A tryptophan sits on a helix of a YCII-related domain-containing protein from Bacillales, sharing a patch of surface with leucine, alanine and several charged side chains. That patch was the target for a 93-residue helical minibinder.

Target sequence: MRSFLVLLGNKQTGSLREDLLEQHVQHLEAMSRLGCLRLCGPFTDGDGAVMVFSGRSAEEVEDWVMQDPFIKERYYASYDIKEFTEANESNRWLMGEPEA

Starting binder: SKEEAAEEFASILRELREAAEEEDSDLIKEDLERMLEIVESGNALLAEMAILANVAKGAVKRSKIDDPEIEERIRRLQERIAELREEEAAAAQ

Computed backbone of the complex, before any changes:
Amino acid sequence: MRSFLVLLGNKQTGSLREDLLEQHVQHLEAMSRLGCLRLCGPFTDGDGAVMVFSGRSAEEVEDWVMQDPFIKERYYASYDIKEFTEANESNRWLMGEPEA
Amino acid sequence: SKEEAAEEFASILRELREAAEEEDSDLIKEDLERMLEIVESGNALLAEMAILANVAKGAVKRSKIDDPEIEERIRRLQERIAELREEEAAAAQ
């Protein structure tokens, strides 16, 4: 499984409809139960959000992002997807990997 | 009914799991097992099944599985789930 950073941007101004939020949470819960969503949340400055997915390809992750009610309803009007390699204790923070 | 839709979805997922094993495709096997656990629990909401059906459709499209009958059954399942969601919304009036 490969790691993907998704940055959501261009947030709609105004109030977030409660029904849209509920639909978004249902999407997040389904992705999490599938083991596909590792974490997500809005940026503290209120301008955007982050999601981290585990997926097999960028195309697969993009399909999941496009299914997100926040994207379908343009609550966030843009998204960017960037694959990364996770550095952690089990891979010794990528010791022995090509230089960044 | 919701129960009938869940049973059909589980049937489709089991057939996809078998097809993935026969094609030696591990691309979607883990996702299929997790979807089956959710659907067979008996507690999946119609909204959740709609999301999972879209995920399953995408996984099949990107896999080695080339089975037009299963793809058509997924499409029909999606239509049935959408109908049931409309009925549920109308009943909540």
């Amino acid at each position: 499984m490969r790691s993907f950073l998704v940055l959501l941007g261009n947030k709609q101004t105004g109030s977030l409809r409660e029904d849209l939020l509920e639909q978004h949470v249902q999407h997040l819960e389904a992705m999490s139960r599938l083991g596909c969503l590792r974490l997500c949340g809005p940026f503290t400055d209120g301008d955007g959000a982050v999601m981290v997915f585990s997926g097999r390809s960028a195309e697969e992750v993009e399909d999941w992002v496009m299914q997100d009610p926040f994207i379908k309803e343009r609550y966030y009007a843009s998204y960017d997807i960037k694959e990364f390699t996770e550095a952690n204790e089990s891979n010794r923070w990528l010791m022995g990997e090509p230089e960044a | 009914s919701k129960e009938e839709a869940a049973e059909e979805f589980a049937s489709i997922l089991r057939e996809l799991r078998e097809a993935a094993e026969e094609e030696d495709s591990d691309l979607i096997k883990e996702d299929l097992e997790r979807m089956l656990e959710i659907v067979e629990s008996g507690n999946a909401l119609l909204a959740e099944m709609a999301i999972l059906a879209n995920v399953a459709k995408g996984a099949v499209k990107r896999s080695k599985i080339d089975d037009p009958e299963i793809e058509e059954r997924i499409r029909r399942l999606q239509e049935r789930i959408a109908e049931l969601r409309e009925e549920e919304a109308a009943a909540a009036q």

All structures and binding changes here are a model's predictions, not laboratory observations. The starting binder, which the model could not place reliably on the target, was the first lead.

## Step 1: L52W + V55P

Binder residues Leu52 and Val55, in helix 3, had no dependable contacts to lose. Changing them was disfavored by the calculation. Placement stayed uncertain, so contacts offer no explanation, though proline may have disrupted the helix.

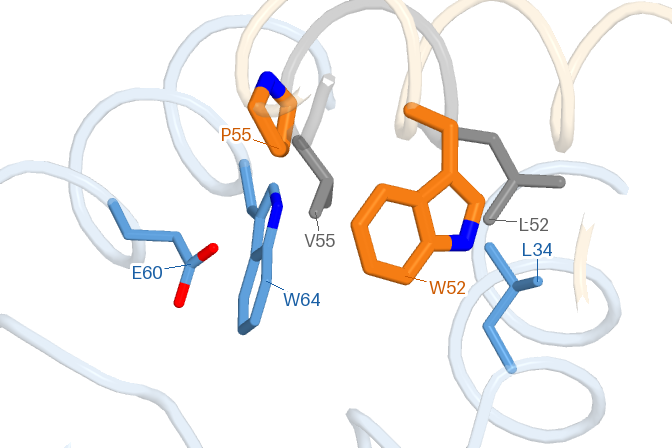
L52W + V55P near target Leu34, Glu60 and Trp64, with the old binder overlaid on the new pose, old side chains gray, new ones orange and target residues blue. The close-ups each come from a single predicted structure, whose polar contacts are dashed; some don't hold up in repeat predictions, and the text doesn't count them.

## Step 2: I38Q + R62N

The binder's Ile38 (helix 2) and Arg62 (helix 3) likewise had no settled partners. This pair came out behind in the prediction, again without a trustworthy pose to show why.

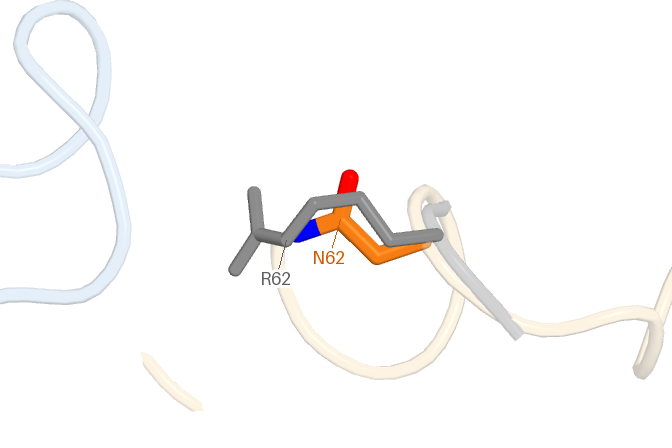
R62N, with the old binder overlaid on the new pose and no target residue near enough to draw.

## Step 3: R17I + L52F

Neither Arg17, in binder helix 1, nor Leu52 had a defined contact. The calculation strongly favored replacing them, and this design became the current lead. A credible pose appeared, with Phe52 against the target's Ala30 and Leu34, while Ile17 made no lasting contact. The ring plausibly anchored the binder on that nonpolar patch, although the two changes were not separated.

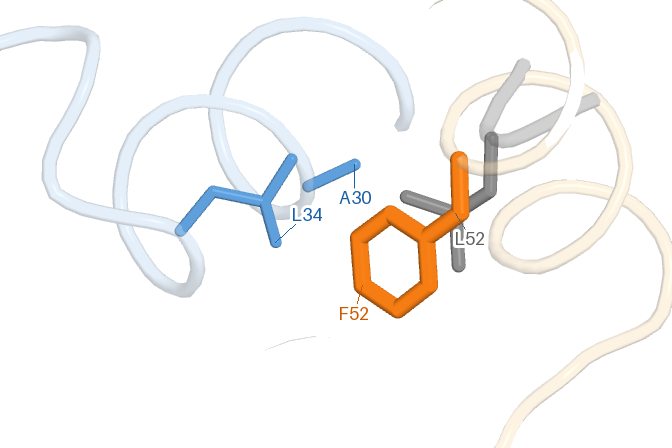
L52F beside target Ala30 and Leu34.

## Step 4: F52L + N54K

Phe52 covered the target's Ala30 and Leu34, and its helix 3 neighbor Asn54 rested on target Gln67. The variant fell far behind in the prediction. Leu52 reached only Leu34, while Lys54 kept Gln67 but approached the target's Lys72. Reduced nonpolar coverage, charge repulsion or both could be responsible.

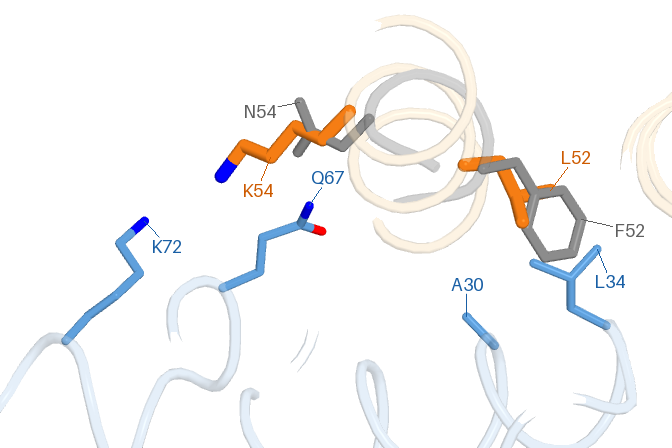
F52L + N54K with target Ala30, Leu34, Gln67 and Lys72.

## Step 5: R34L + I38D

In binder helix 2, Arg34 lay against the target's Leu34, and Ile38 against its Arg33. These changes were heavily disfavored. The binder's new leucine kept its contact, but Asp38 only grazed Arg33, and binder Arg62 lost a salt bridge to target Glu60. An opposite charge may have been a poor substitute for packing along the arginine.

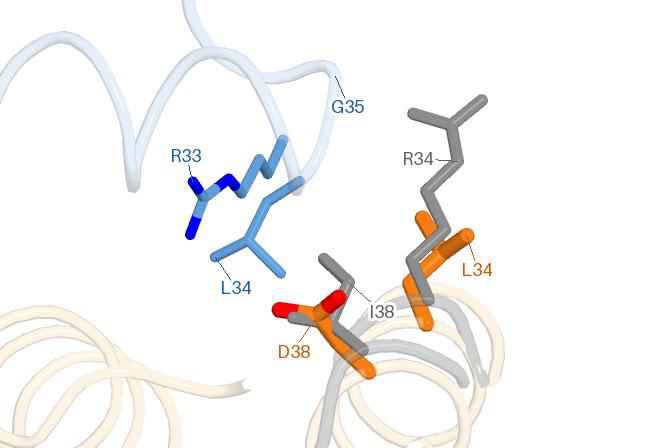
R34L + I38D with target Arg33, Leu34 and Gly35.

## Step 6: V55T

The binder's Val55 now touched target Leu34. Threonine came out far behind, and the model could no longer place the binder with confidence. The two side chains have nearly the same shape, so the likely problem was a hydroxyl in a spot suited to a methyl group.

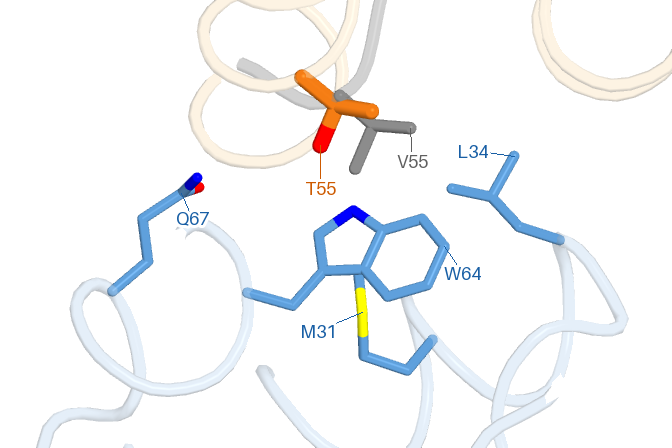
V55T among target Met31, Leu34, Trp64 and Gln67.

## Step 7: D31L + K57M

Asp31, in binder helix 2, formed a salt bridge with target Arg56 but sat near the like-charged Glu60. Lys57, in helix 3, had no regular partner. The pair was strongly favored by the calculation and became the current lead.

Neither new side chain held a steady contact. Instead the binder shifted, bringing Glu3, Ala6 and Glu7 onto target Arg33, while its Arg34 and Met35 left target Leu34 and its Leu27 lost a backbone hydrogen bond to Arg56. Relief of repulsion from Glu60 may have helped, but the contacts do not fully explain the gain.

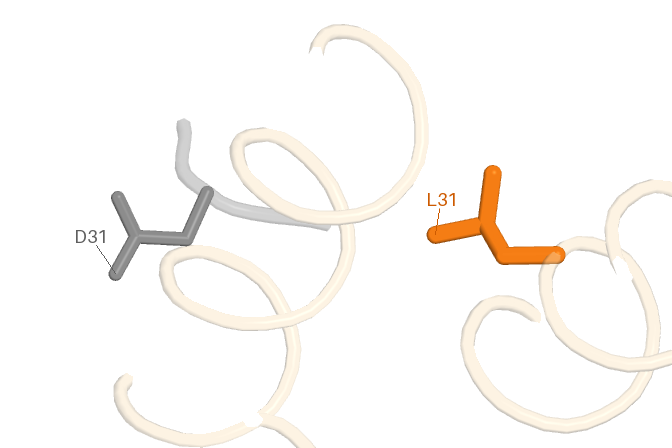
D31L, with the old binder overlaid on the new pose and no target residue within drawing range.

## Step 8: A6K + I51F

Binder Ala6, in helix 1, touched target Arg33, while Ile51, in helix 3, lay across Gln26, His27 and Ala30. The prediction put this variant well behind, by a large margin. Phe51 gave up Gln26 and reached the target's Met31, Trp64 and Gln67, but Lys6 brought positive charge next to Arg33. Repulsion or an oversized ring may have outweighed the broader contact.

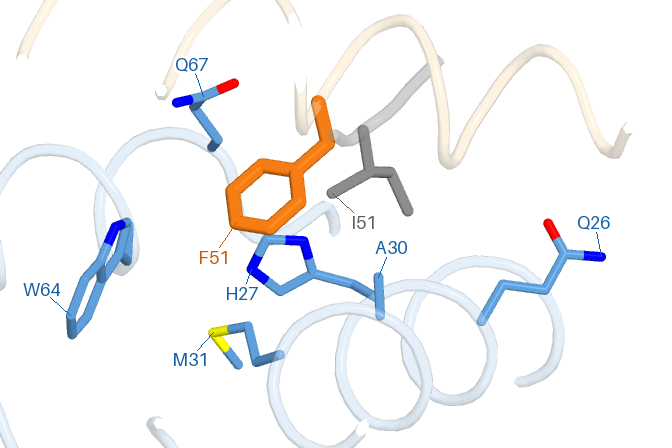
I51F with target Gln26, His27, Ala30, Met31, Trp64 and Gln67.

## Step 9: E48Q

Glu48, in binder helix 3, touched target Ala30 and paired with Arg33, uncomfortably close to Glu29. Glutamine came out about level, so the lead stayed. Gln48 hydrogen-bonded to Gln26, Glu29 and Arg33, while binder Glu18 lost a salt bridge to target Arg56. New hydrogen bonds and less repulsion apparently balanced the lost charge pairs.

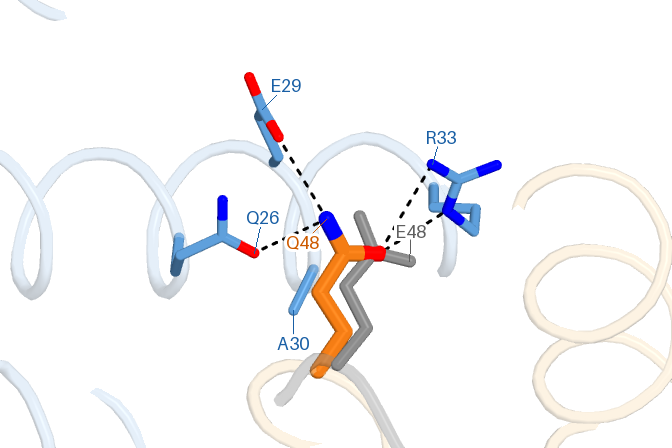
E48Q with target Gln26, Glu29, Ala30 and Arg33.

## Step 10: A6K + R62G

Binder Ala6 met target Arg33, and Arg62 lay along the target's Glu59 and Glu60, forming salt bridges with Glu60 and Asp63. The calculation sharply disfavored the pair, and the pose became unreliable. Glycine removed the charge facing that acidic patch and could have loosened the helix, but Lys6 was also a suspect.

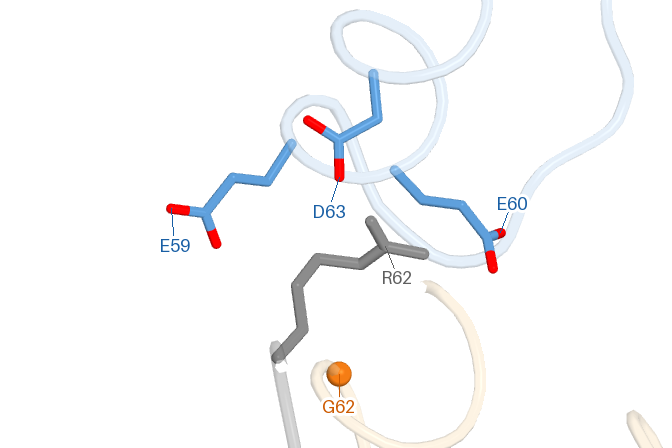
R62G opposite target Glu59, Glu60 and Asp63.

## Step 11: E18D + N54P

Glu18, in binder helix 1, paired with target Arg56, and Asn54 just brushed Gln67. This design landed far behind in the prediction, with no dependable pose. Aspartate has a shorter reach, and proline may have broken helix 3, so either change could have mattered.

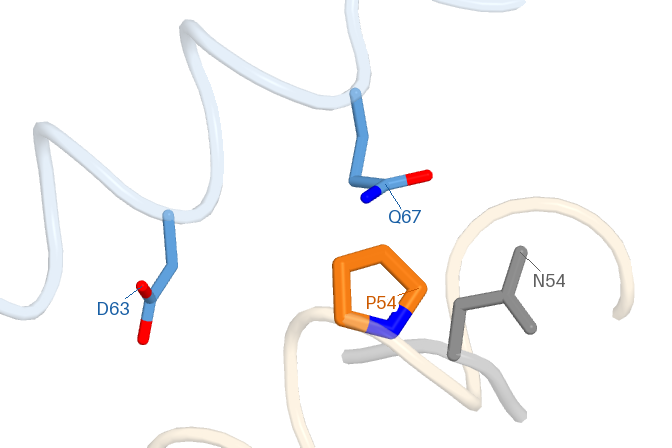
N54P near target Asp63 and Gln67.

## Step 12: A6S + A10L

Both alanines, in binder helix 1, rested on target Arg33. The calculation was essentially indifferent to replacing them, and the lead was kept. Ser6 hydrogen-bonded to Arg33 and Leu10 covered Arg33 and Leu34, but binder Glu3, Glu7 and Glu18 lost contacts. Gains and losses seem to have canceled.

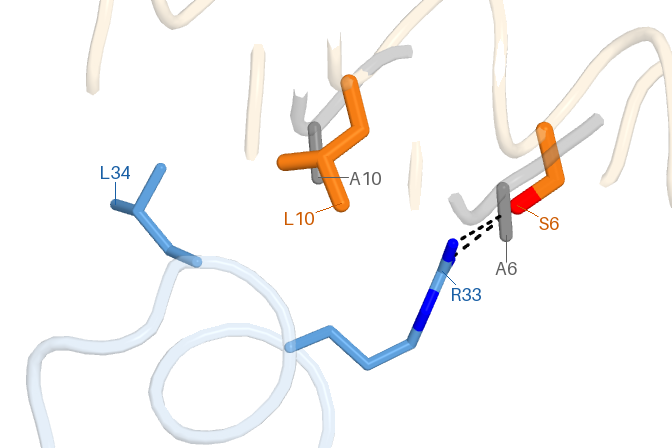
A6S + A10L beside target Arg33 and Leu34.

## Step 13: I28P

Ile28, in the binder loop before helix 2, had no persistent target contact. Proline came out ahead in the prediction, giving a new current lead. Pro28 settled against target Arg56 and the binder shifted again, withdrawing Glu3, Ala6 and Glu7 from Arg33. Binder Asp26 gained a salt bridge and a backbone hydrogen bond to Arg56, and Leu31 reached target Leu34. Proline probably held the loop in a shape suited to the arginine.

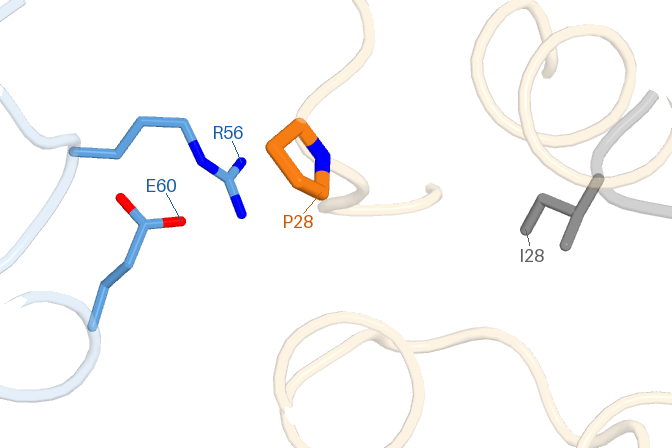
I28P near target Arg56 and Glu60, with the old binder overlaid on the new pose.

## Step 14: L27D + E48Y

The binder's loop residue Leu27 skimmed target Arg56, while Glu48 packed and paired with Arg33. The calculation disfavored these changes. Tyr48 hydrogen-bonded to Glu29 and lay over Ala30 and Arg33, but Asp27 still hardly reached Arg56, which lost its salt bridge to binder Asp26 and its contact with Pro28. Disturbing the loop may have cost more than tyrosine added.

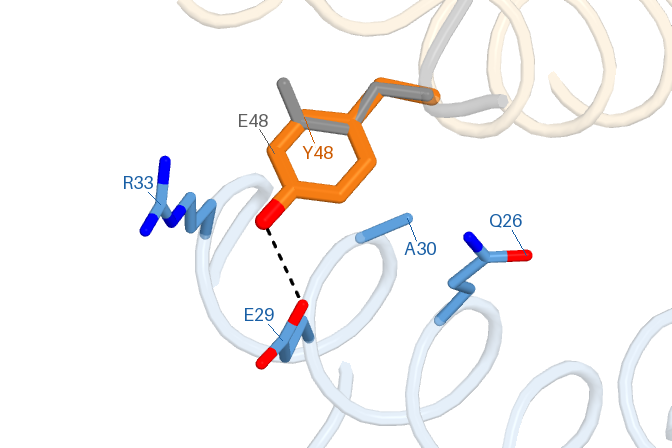
E48Y with target Gln26, Glu29, Ala30 and Arg33.

## Step 15: F52L + R62A

Binder Phe52 still covered target Ala30 and Leu34, and Arg62 ran along Glu59, Glu60 and Asp63, pairing with the last. Shrinking both was strongly disfavored. Leu52 again missed Ala30, and Ala62 held no contact, suggesting that nonpolar and charged anchors had weakened together.

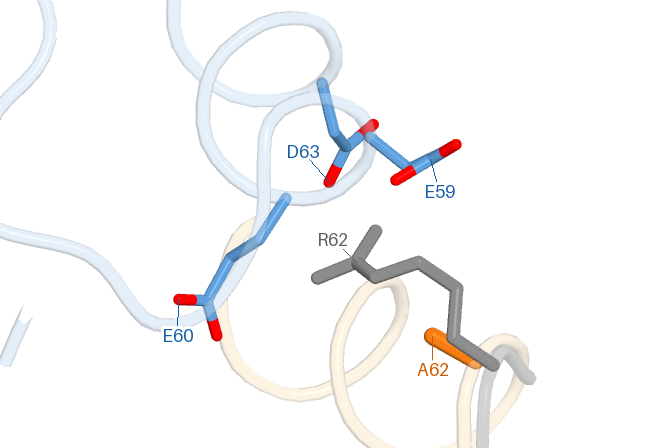
R62A facing target Glu59, Glu60 and Asp63.

## Step 16: L31M + E48N

Binder Leu31 touched target Leu34, and Glu48 had its salt bridge to Arg33. The variant came out behind. Met31 extended to target Cys36, while Asn48 kept only a hydrogen bond to Arg33. Since glutamine had been tolerated in an earlier pose, asparagine's shorter reach may have mattered more than its missing charge, though methionine could also have contributed.

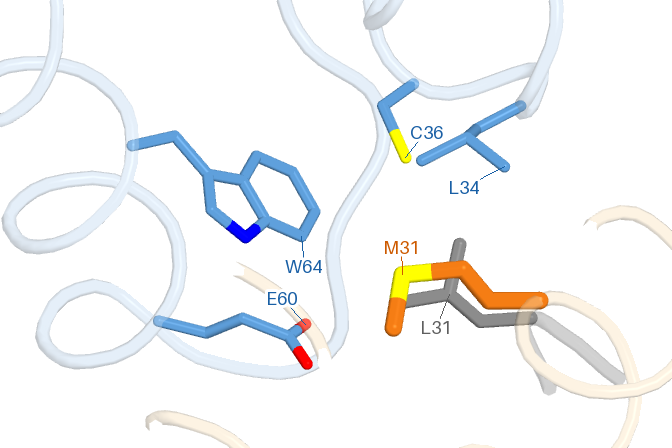
L31M with target Leu34, Cys36, Glu60 and Trp64.

## The resulting design

The best design overall came from step 13 and carried R17I + I28P + D31L + L52F + K57M. It finished far ahead of the start in the prediction, with a confidently modeled interface.

Final binder: SKEEAAEEFASILRELIEAAEEEDSDLPKELLERMLEIVESGNALLAEMAIFANVAMGAVKRSKIDDPEIEERIRRLQERIAELREEEAAAAQ

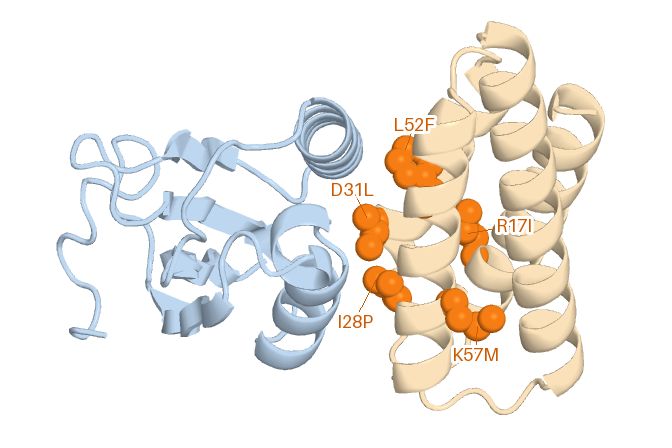
The final complex, with the target pale blue, the binder pale orange and side chains changed from the start as orange spheres.

## What this target wants

The predictions favor a nonpolar center. Binder Phe52 covered target Ala30 and Leu34, Ile51 met Gln26, His27 and Ala30, and Val55 touched Trp64. From helix 2, Leu31, Met35 and Arg34 gathered around the target's Leu34.

Around that center, they favor partners for the target's charges: binder Arg62 at the acidic Glu59, Glu60 and Asp63, Asp26 and Pro28 at Arg56, and Ile38 with a long polar residue at position 48 against Arg33.

The clearest thing to avoid is a polar group at binder position 55. Designs with leucine back at 52, smaller residues at 62, lysine near the target's positive charges or proline in helix 3 were also disfavored, though always alongside another change. Extra contacts alone did not ensure stronger predicted binding.